Side-chain swaps in a minibinder against a response regulatory domain

The target is a response regulatory domain-containing protein from unclassified Betaproteobacteria, and the sequence used here may be one domain of it. Its site spans a helix bearing several nonpolar side chains, a neighboring strand and the surrounding loops.

Target sequence: MPGEITVLVVEDDPDQAALAERRLGLAGYKIRVASTHRGFIDNLRAHGVPDVVFLDVELPDGDGFDILVYMRTHQSLALLPVIMLTAKNAPEDIRKGLLLGADGYIPKPYSKSLLSDALRQVLMHH

Starting binder, 65 residues long: MAAARVERKYVRRIEAKVSRILRRYLRAIARSDDSDEVYSRFIAEINKAAVKHRKKFREALRKAQ

Predicted structure:
């Protein structure tokens, strides 16, 4: 049930974060936003573990793959679904994310249906 | 030990599949005037592989314990 599902979006571009929050909020999901690697950690400490993470590859204080590795090596986060947000024409980032354990990919800029479809697919098969 | 063996096996499998998908994409983009459609197909293939891989990996890990 969307209203019980919390999505944490890790995205430093405020327009992209607001768009994702609006799209997912209209679909009934609870949304949290972090704009940095440190913000992701602080969000977990303040609000607990979400049900799904949308994770931008490019962040100002590191890259999203560092967060993915952190999640896969910590027991409380290791099975949590992660959907990477990726730039167009960056196929090596997709290869790296798959090898590190990402559950899906959405190209930027996101469309409404891409966000919702990716979530449904990951939550159904989780 | 069993979990590490399962992980190594499944990393090899997904790496082989990703390499095939990526080669197909690189060939298609080099020949295509419609890079958006070729990229969309690439993303769809990748996501299908990722979902299947993670499901099989979790199943194999559970059986190994």

All structures and changes in binding described here come from computation, not experiment.

At the start, binder helix 1 lies against P91, R95, L98 and L99 of the target helix. Helix 2 runs from target K88, past I94 and Y105, to D103 and L79. Each trial is compared with the parent sequence, the best design up to that point, and its swaps are kept only where stated.

Trial 1 combines E15D in helix 1 with F42D and R58Y in helix 2, and predicted affinity falls. In the parent sequence, E15 touches target L99, F42 rests on P91 and I94, and R58 forms a salt bridge with D103 and a hydrogen bond to the L79 backbone. The variant cannot be placed reliably. A carboxylate facing a nonpolar patch and the loss of an ion pair are both plausible costs.

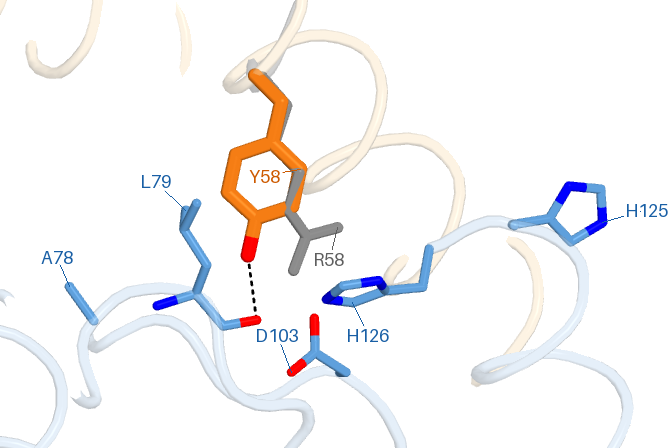
R58Y near target L79, D103 and H126, with the old side chain gray, the new one orange and target residues blue. In every panel, a dashed line is a polar contact in that particular model; the description keeps to bonds found in a majority of the models.

Trial 2, Y39K in helix 2, is predicted to be deleterious. The tyrosine lies against target K88 and P107, whereas the lysine variant has no dependable binding geometry. The swap probably gives up a broad packing surface while bringing a positive charge near K88.

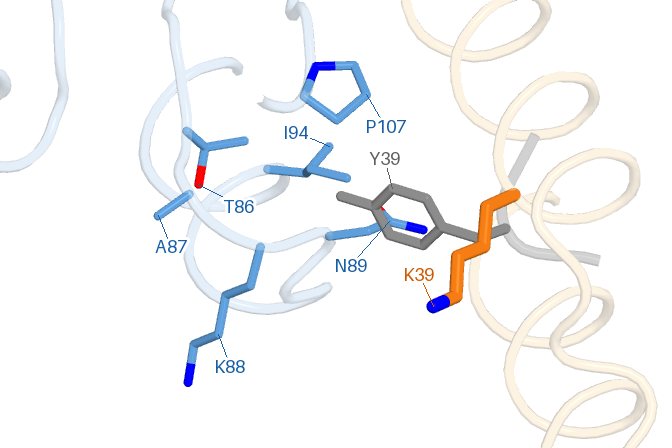
Y39K beside target K88 and P107.

With V18L, F42I and R58M, trial 3 scores below the parent sequence. Binder V18 normally meets target R95 and L98, and the new contacts are uncertain. Methionine cannot reproduce the salt bridge from R58 to target D103, though either reshaped nonpolar side chain could also contribute.

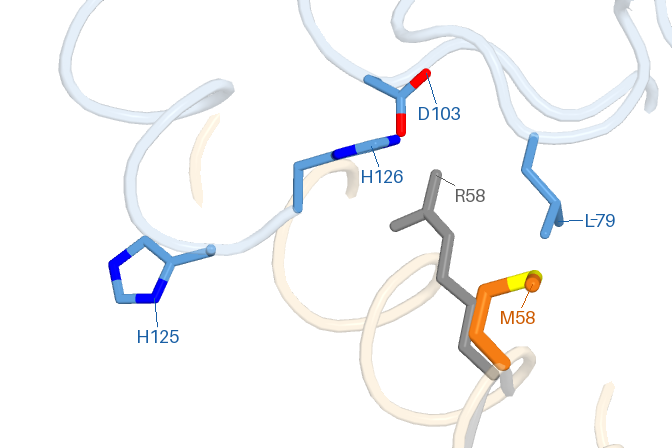
R58M near target L79 and D103, with the variant laid onto the earlier design's pose.

Trial 4 pairs I14D in helix 1 with R54Y in helix 2 and is computed to be unfavorable. Beforehand, I14 only grazes target L99, while R54 lies against G101 and pairs with D103, despite the nearby positive charge of target R72. No trustworthy pose emerges, so loss of that ion pair is only a candidate explanation.

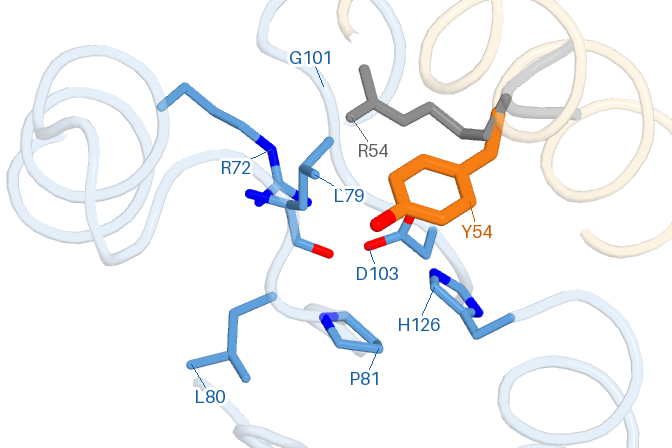
R54Y among target R72, G101 and D103.

Trial 5, V18A in helix 1, is predicted to be neutral, and the parent sequence stays. Alanine scarcely reaches target R95 and L98, and binder R58 loses its bond to the L79 backbone. New packing elsewhere, including binder L22 on target R95 and binder Y39 on target I94, may compensate.

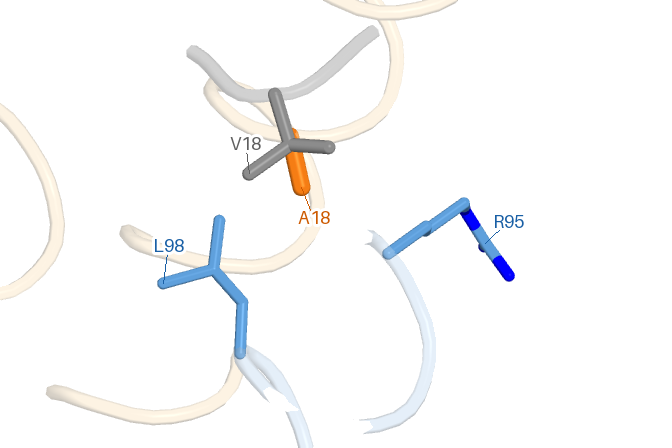
V18A facing target R95 and L98.

In trial 6, I46H in helix 2, predicted affinity falls sharply. Isoleucine sits against target I94, L98 and Y105, where helix and strand form a hydrophobic patch. The histidine variant cannot be positioned with confidence, and its flat, polar ring probably suits this patch poorly.

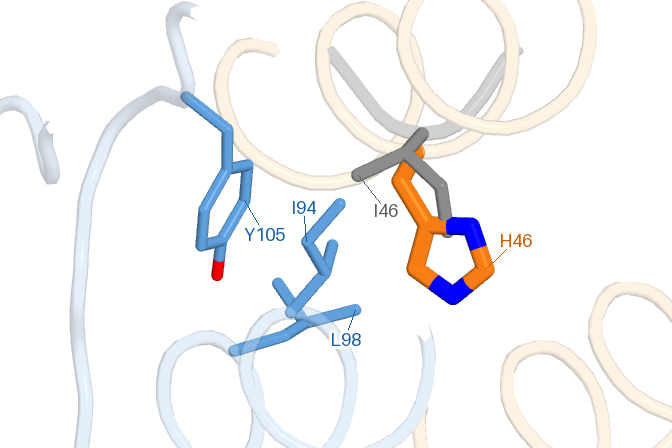
I46H against target I94, L98 and Y105.

Trial 7 makes E15D alone, and predicted affinity rises. Aspartate keeps the contact with target L99 and adds a salt bridge to R95, while binder R54 gains a hydrogen bond to the G101 backbone. The shorter side chain appears to place the same charge better. E15D is carried forward, and the result points to F42D, R58Y or both as the liability in trial 1.

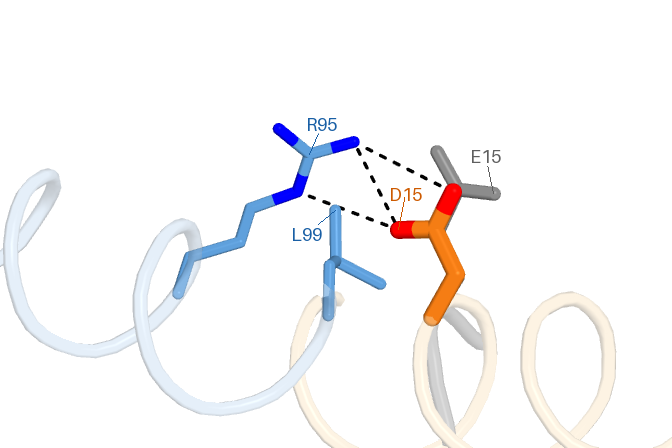
E15D beside target R95 and L99.

Trial 8 introduces I21L in helix 1 and K48V in helix 2, and is computed to be favorable. Neither position holds a steady target contact before or after. Elsewhere, binder Y10 and Y39 gain hydrogen bonds to the backbones of target L98 and K88, respectively, and I14 settles on L99, although I46 leaves Y105. The effect seems indirect and cannot be assigned to either swap. Both are kept.

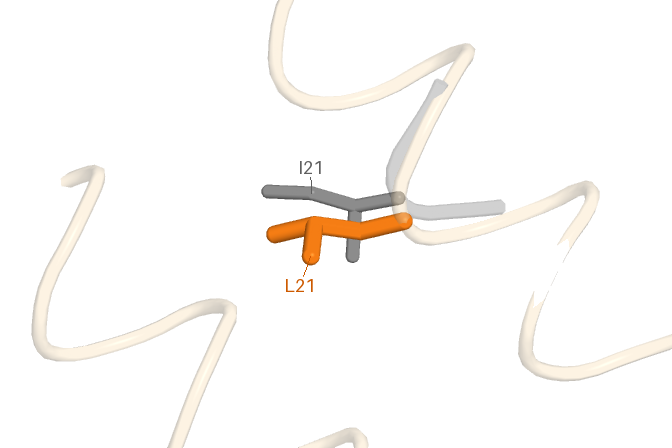
I21L, with no target residue near enough to draw.

S19F, N47I and K55P together make trial 9, which scores far below the parent sequence. There, S19 brushes target R95, N47 hydrogen-bonds to the Y105 backbone and K55 touches H125. The variant's placement is unresolved, but an isoleucine side chain cannot make that bond, and proline may distort helix 2.

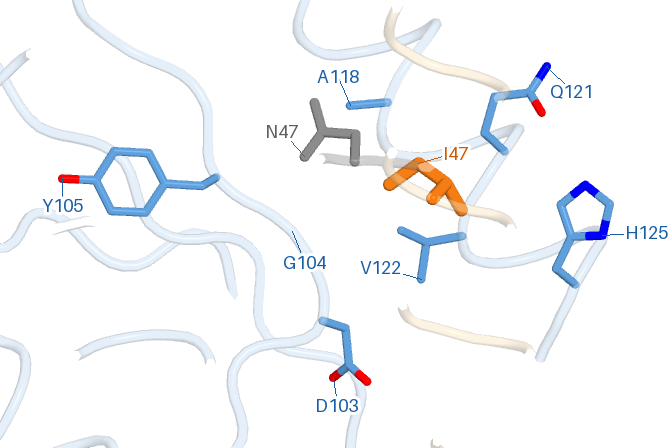
N47I near target G104, Y105 and Q121.

In trial 10, F42I and V51I in helix 2, predicted affinity decreases. Position 42 loses its hold on target P91 and I94, and position 51 keeps H125 but loses Q121. The binder shifts, gaining some helix 1 packing but breaking the links from Y10 to target L98 and from D15 to R95. Isoleucine may lack the reach of phenylalanine, although F42I is not isolated here.

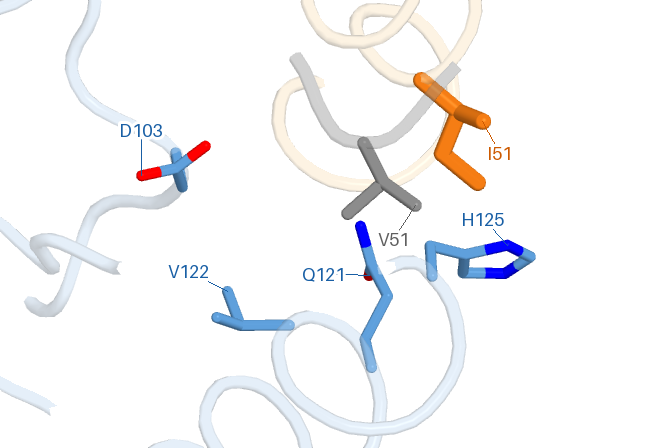
V51I beside target Q121 and H125.

Trial 11, Y10W in helix 1, is predicted to be strongly deleterious. Tyrosine hydrogen-bonds to the backbone of target L98, whereas tryptophan finds no lasting contact. Binder I14 also loses L99, and Y39 its bond to K88. The larger ring presumably cannot put a donor where the tyrosine hydroxyl sits.

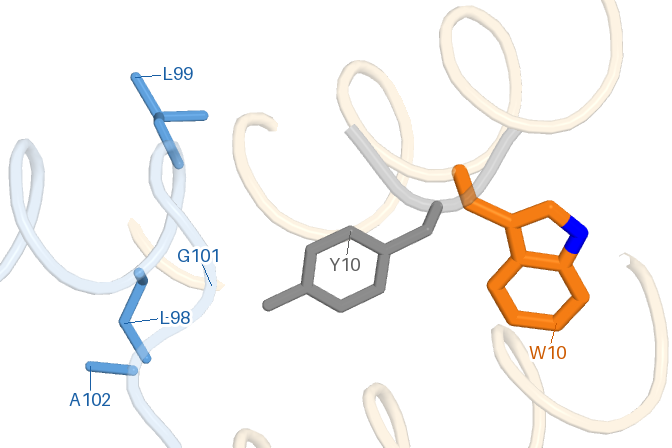
Y10W near target L98 and L99.

Trial 12 joins S19P in helix 1 to I43M in helix 2, and predicted affinity decreases steeply. Methionine turns glancing contacts with target I94 and Y105 into packing, while proline, like serine, hardly meets R95. Binder D15 loses L99. These contacts do not explain so large a change; a proline that interrupts the backbone hydrogen bonding of helix 1 might.

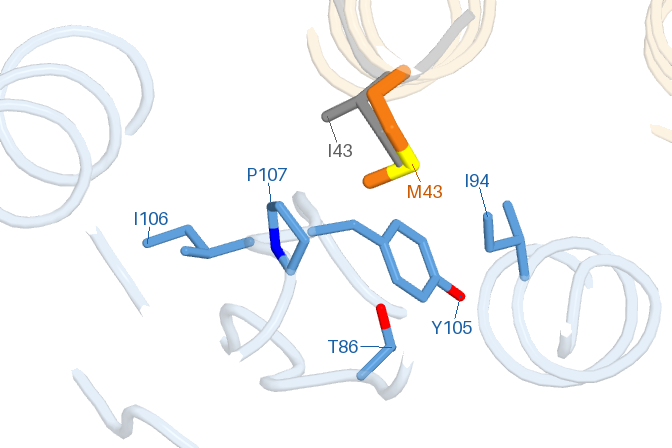
I43M beside target I94, Y105 and P107.

With V11K, S19R and I46V in trial 13, predicted affinity increases. In helix 1, K11 lies against target L99, which valine only skimmed, while R19 brings a like charge near R95. In helix 2, V46 retains I94 and L98 and restores contact with Y105, and binder I43 now rests on I94. Improved packing may outweigh the repulsion and the loss of the bond from Y39 to target K88. All three swaps are carried forward, their separate effects unknown.

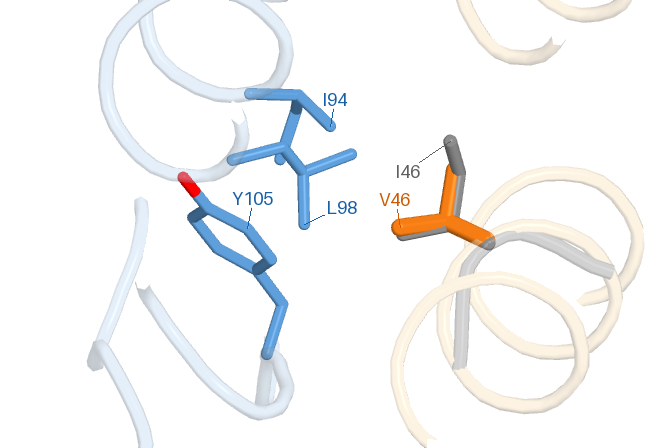
I46V against target I94, L98 and Y105.

Trial 14 combines Y10W with A28S and A44I and is computed to be highly unfavorable. Positions 28 and 44, one in each helix, make no steady target contact in either form. Tryptophan again forfeits the bond to target L98, and binder K11 comes off L99. Given trial 11, Y10W is the likeliest cause.

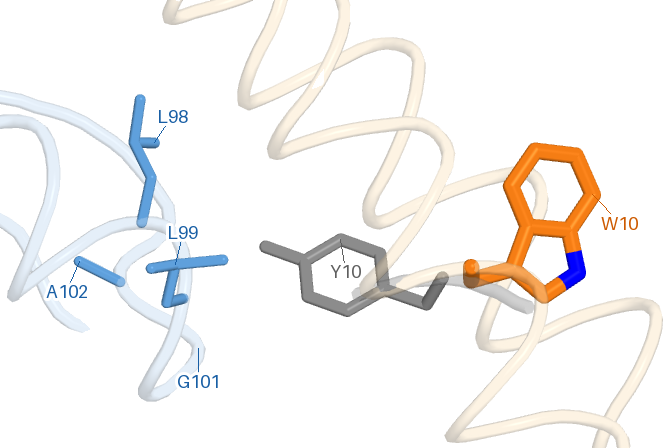
Y10W near target L98, L99 and G101.

Trial 15, Y39H with V51A in helix 2, scores far below the parent sequence. Histidine keeps target K88 and adds a hydrogen bond to N89 but loses P107. Alanine keeps H125 but loses Q121, and binder I43 parts from I94. The new bond apparently cannot repay the packing lost with two smaller side chains.

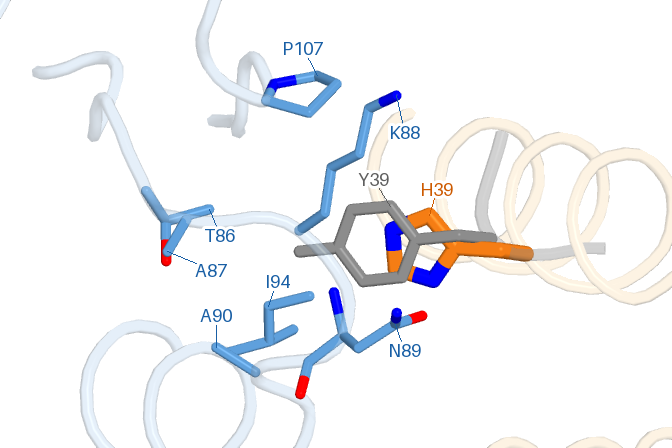
Y39H among target K88, N89 and P107.

In trial 16, D36S, A50S and R58S along helix 2, predicted affinity falls greatly. The salt bridge from position 36 to target K88 becomes a hydrogen bond, and S50 bonds to the backbone of D103, against which alanine packed. S58 loses the arginine's contacts with L79, D103 and H126. Binder Y10 and R54 also lose their bonds to the target backbone, though Y39 gains T86 and A87. Short polar groups seem poor substitutes for these ion pairs.

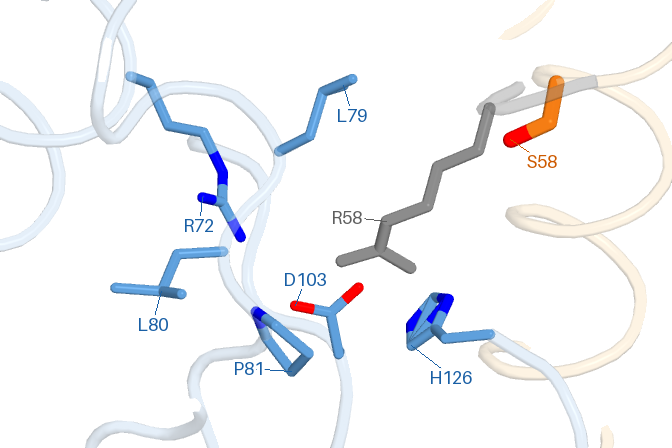
R58S near target L79, D103 and H126.

Trial 17, R62D near the end of helix 2, is predicted to be deleterious. Arginine only brushes target H126, aspartate makes no steady contact, and the distant binder K11 loses L99. The local contacts offer little explanation.

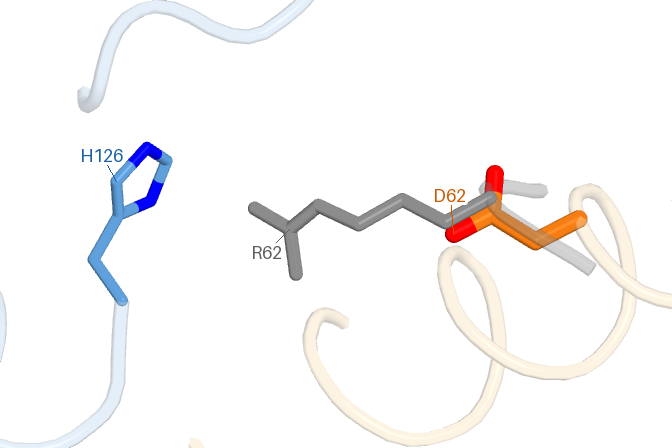
R62D near target H126.

The best design overall is that of trial 13, carrying V11K, E15D, S19R, I21L, I46V and K48V. Its predicted affinity is far above that of the start, and its interface is modelled with confidence.

Final sequence: MAAARVERKYKRRIDAKVRRLLRRYLRAIARSDDSDEVYSRFIAEVNVAAVKHRKKFREALRKAQ

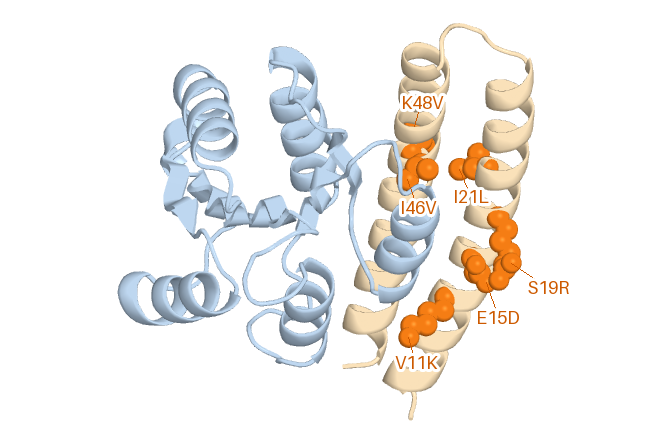
The final complex, with the target pale blue, the binder pale orange and side chains that differ from the start as orange spheres.

Against this target, the predictions favor a nonpolar center flanked by well-placed polar groups. Binder F42, I43 and V46 together cover target I94, L98 and Y105, with position 46 suited to valine or isoleucine rather than histidine. On helix 1, they favor tyrosine at 10 for the target L98 backbone and aspartate at 15 for R95, while position 18 tolerates alanine. On helix 2, they favor tyrosine at 39 against target K88 and P107.

Combined swaps give less direct support for keeping F42, D36 opposite target K88, N47 at the Y105 backbone, V51 against Q121 and H125, and arginines at 54 and 58 around D103. The predictions argue against polar groups in the central patch, tryptophan at 10, aspartate at 62, prolines within the helices and trading salt bridges for serines.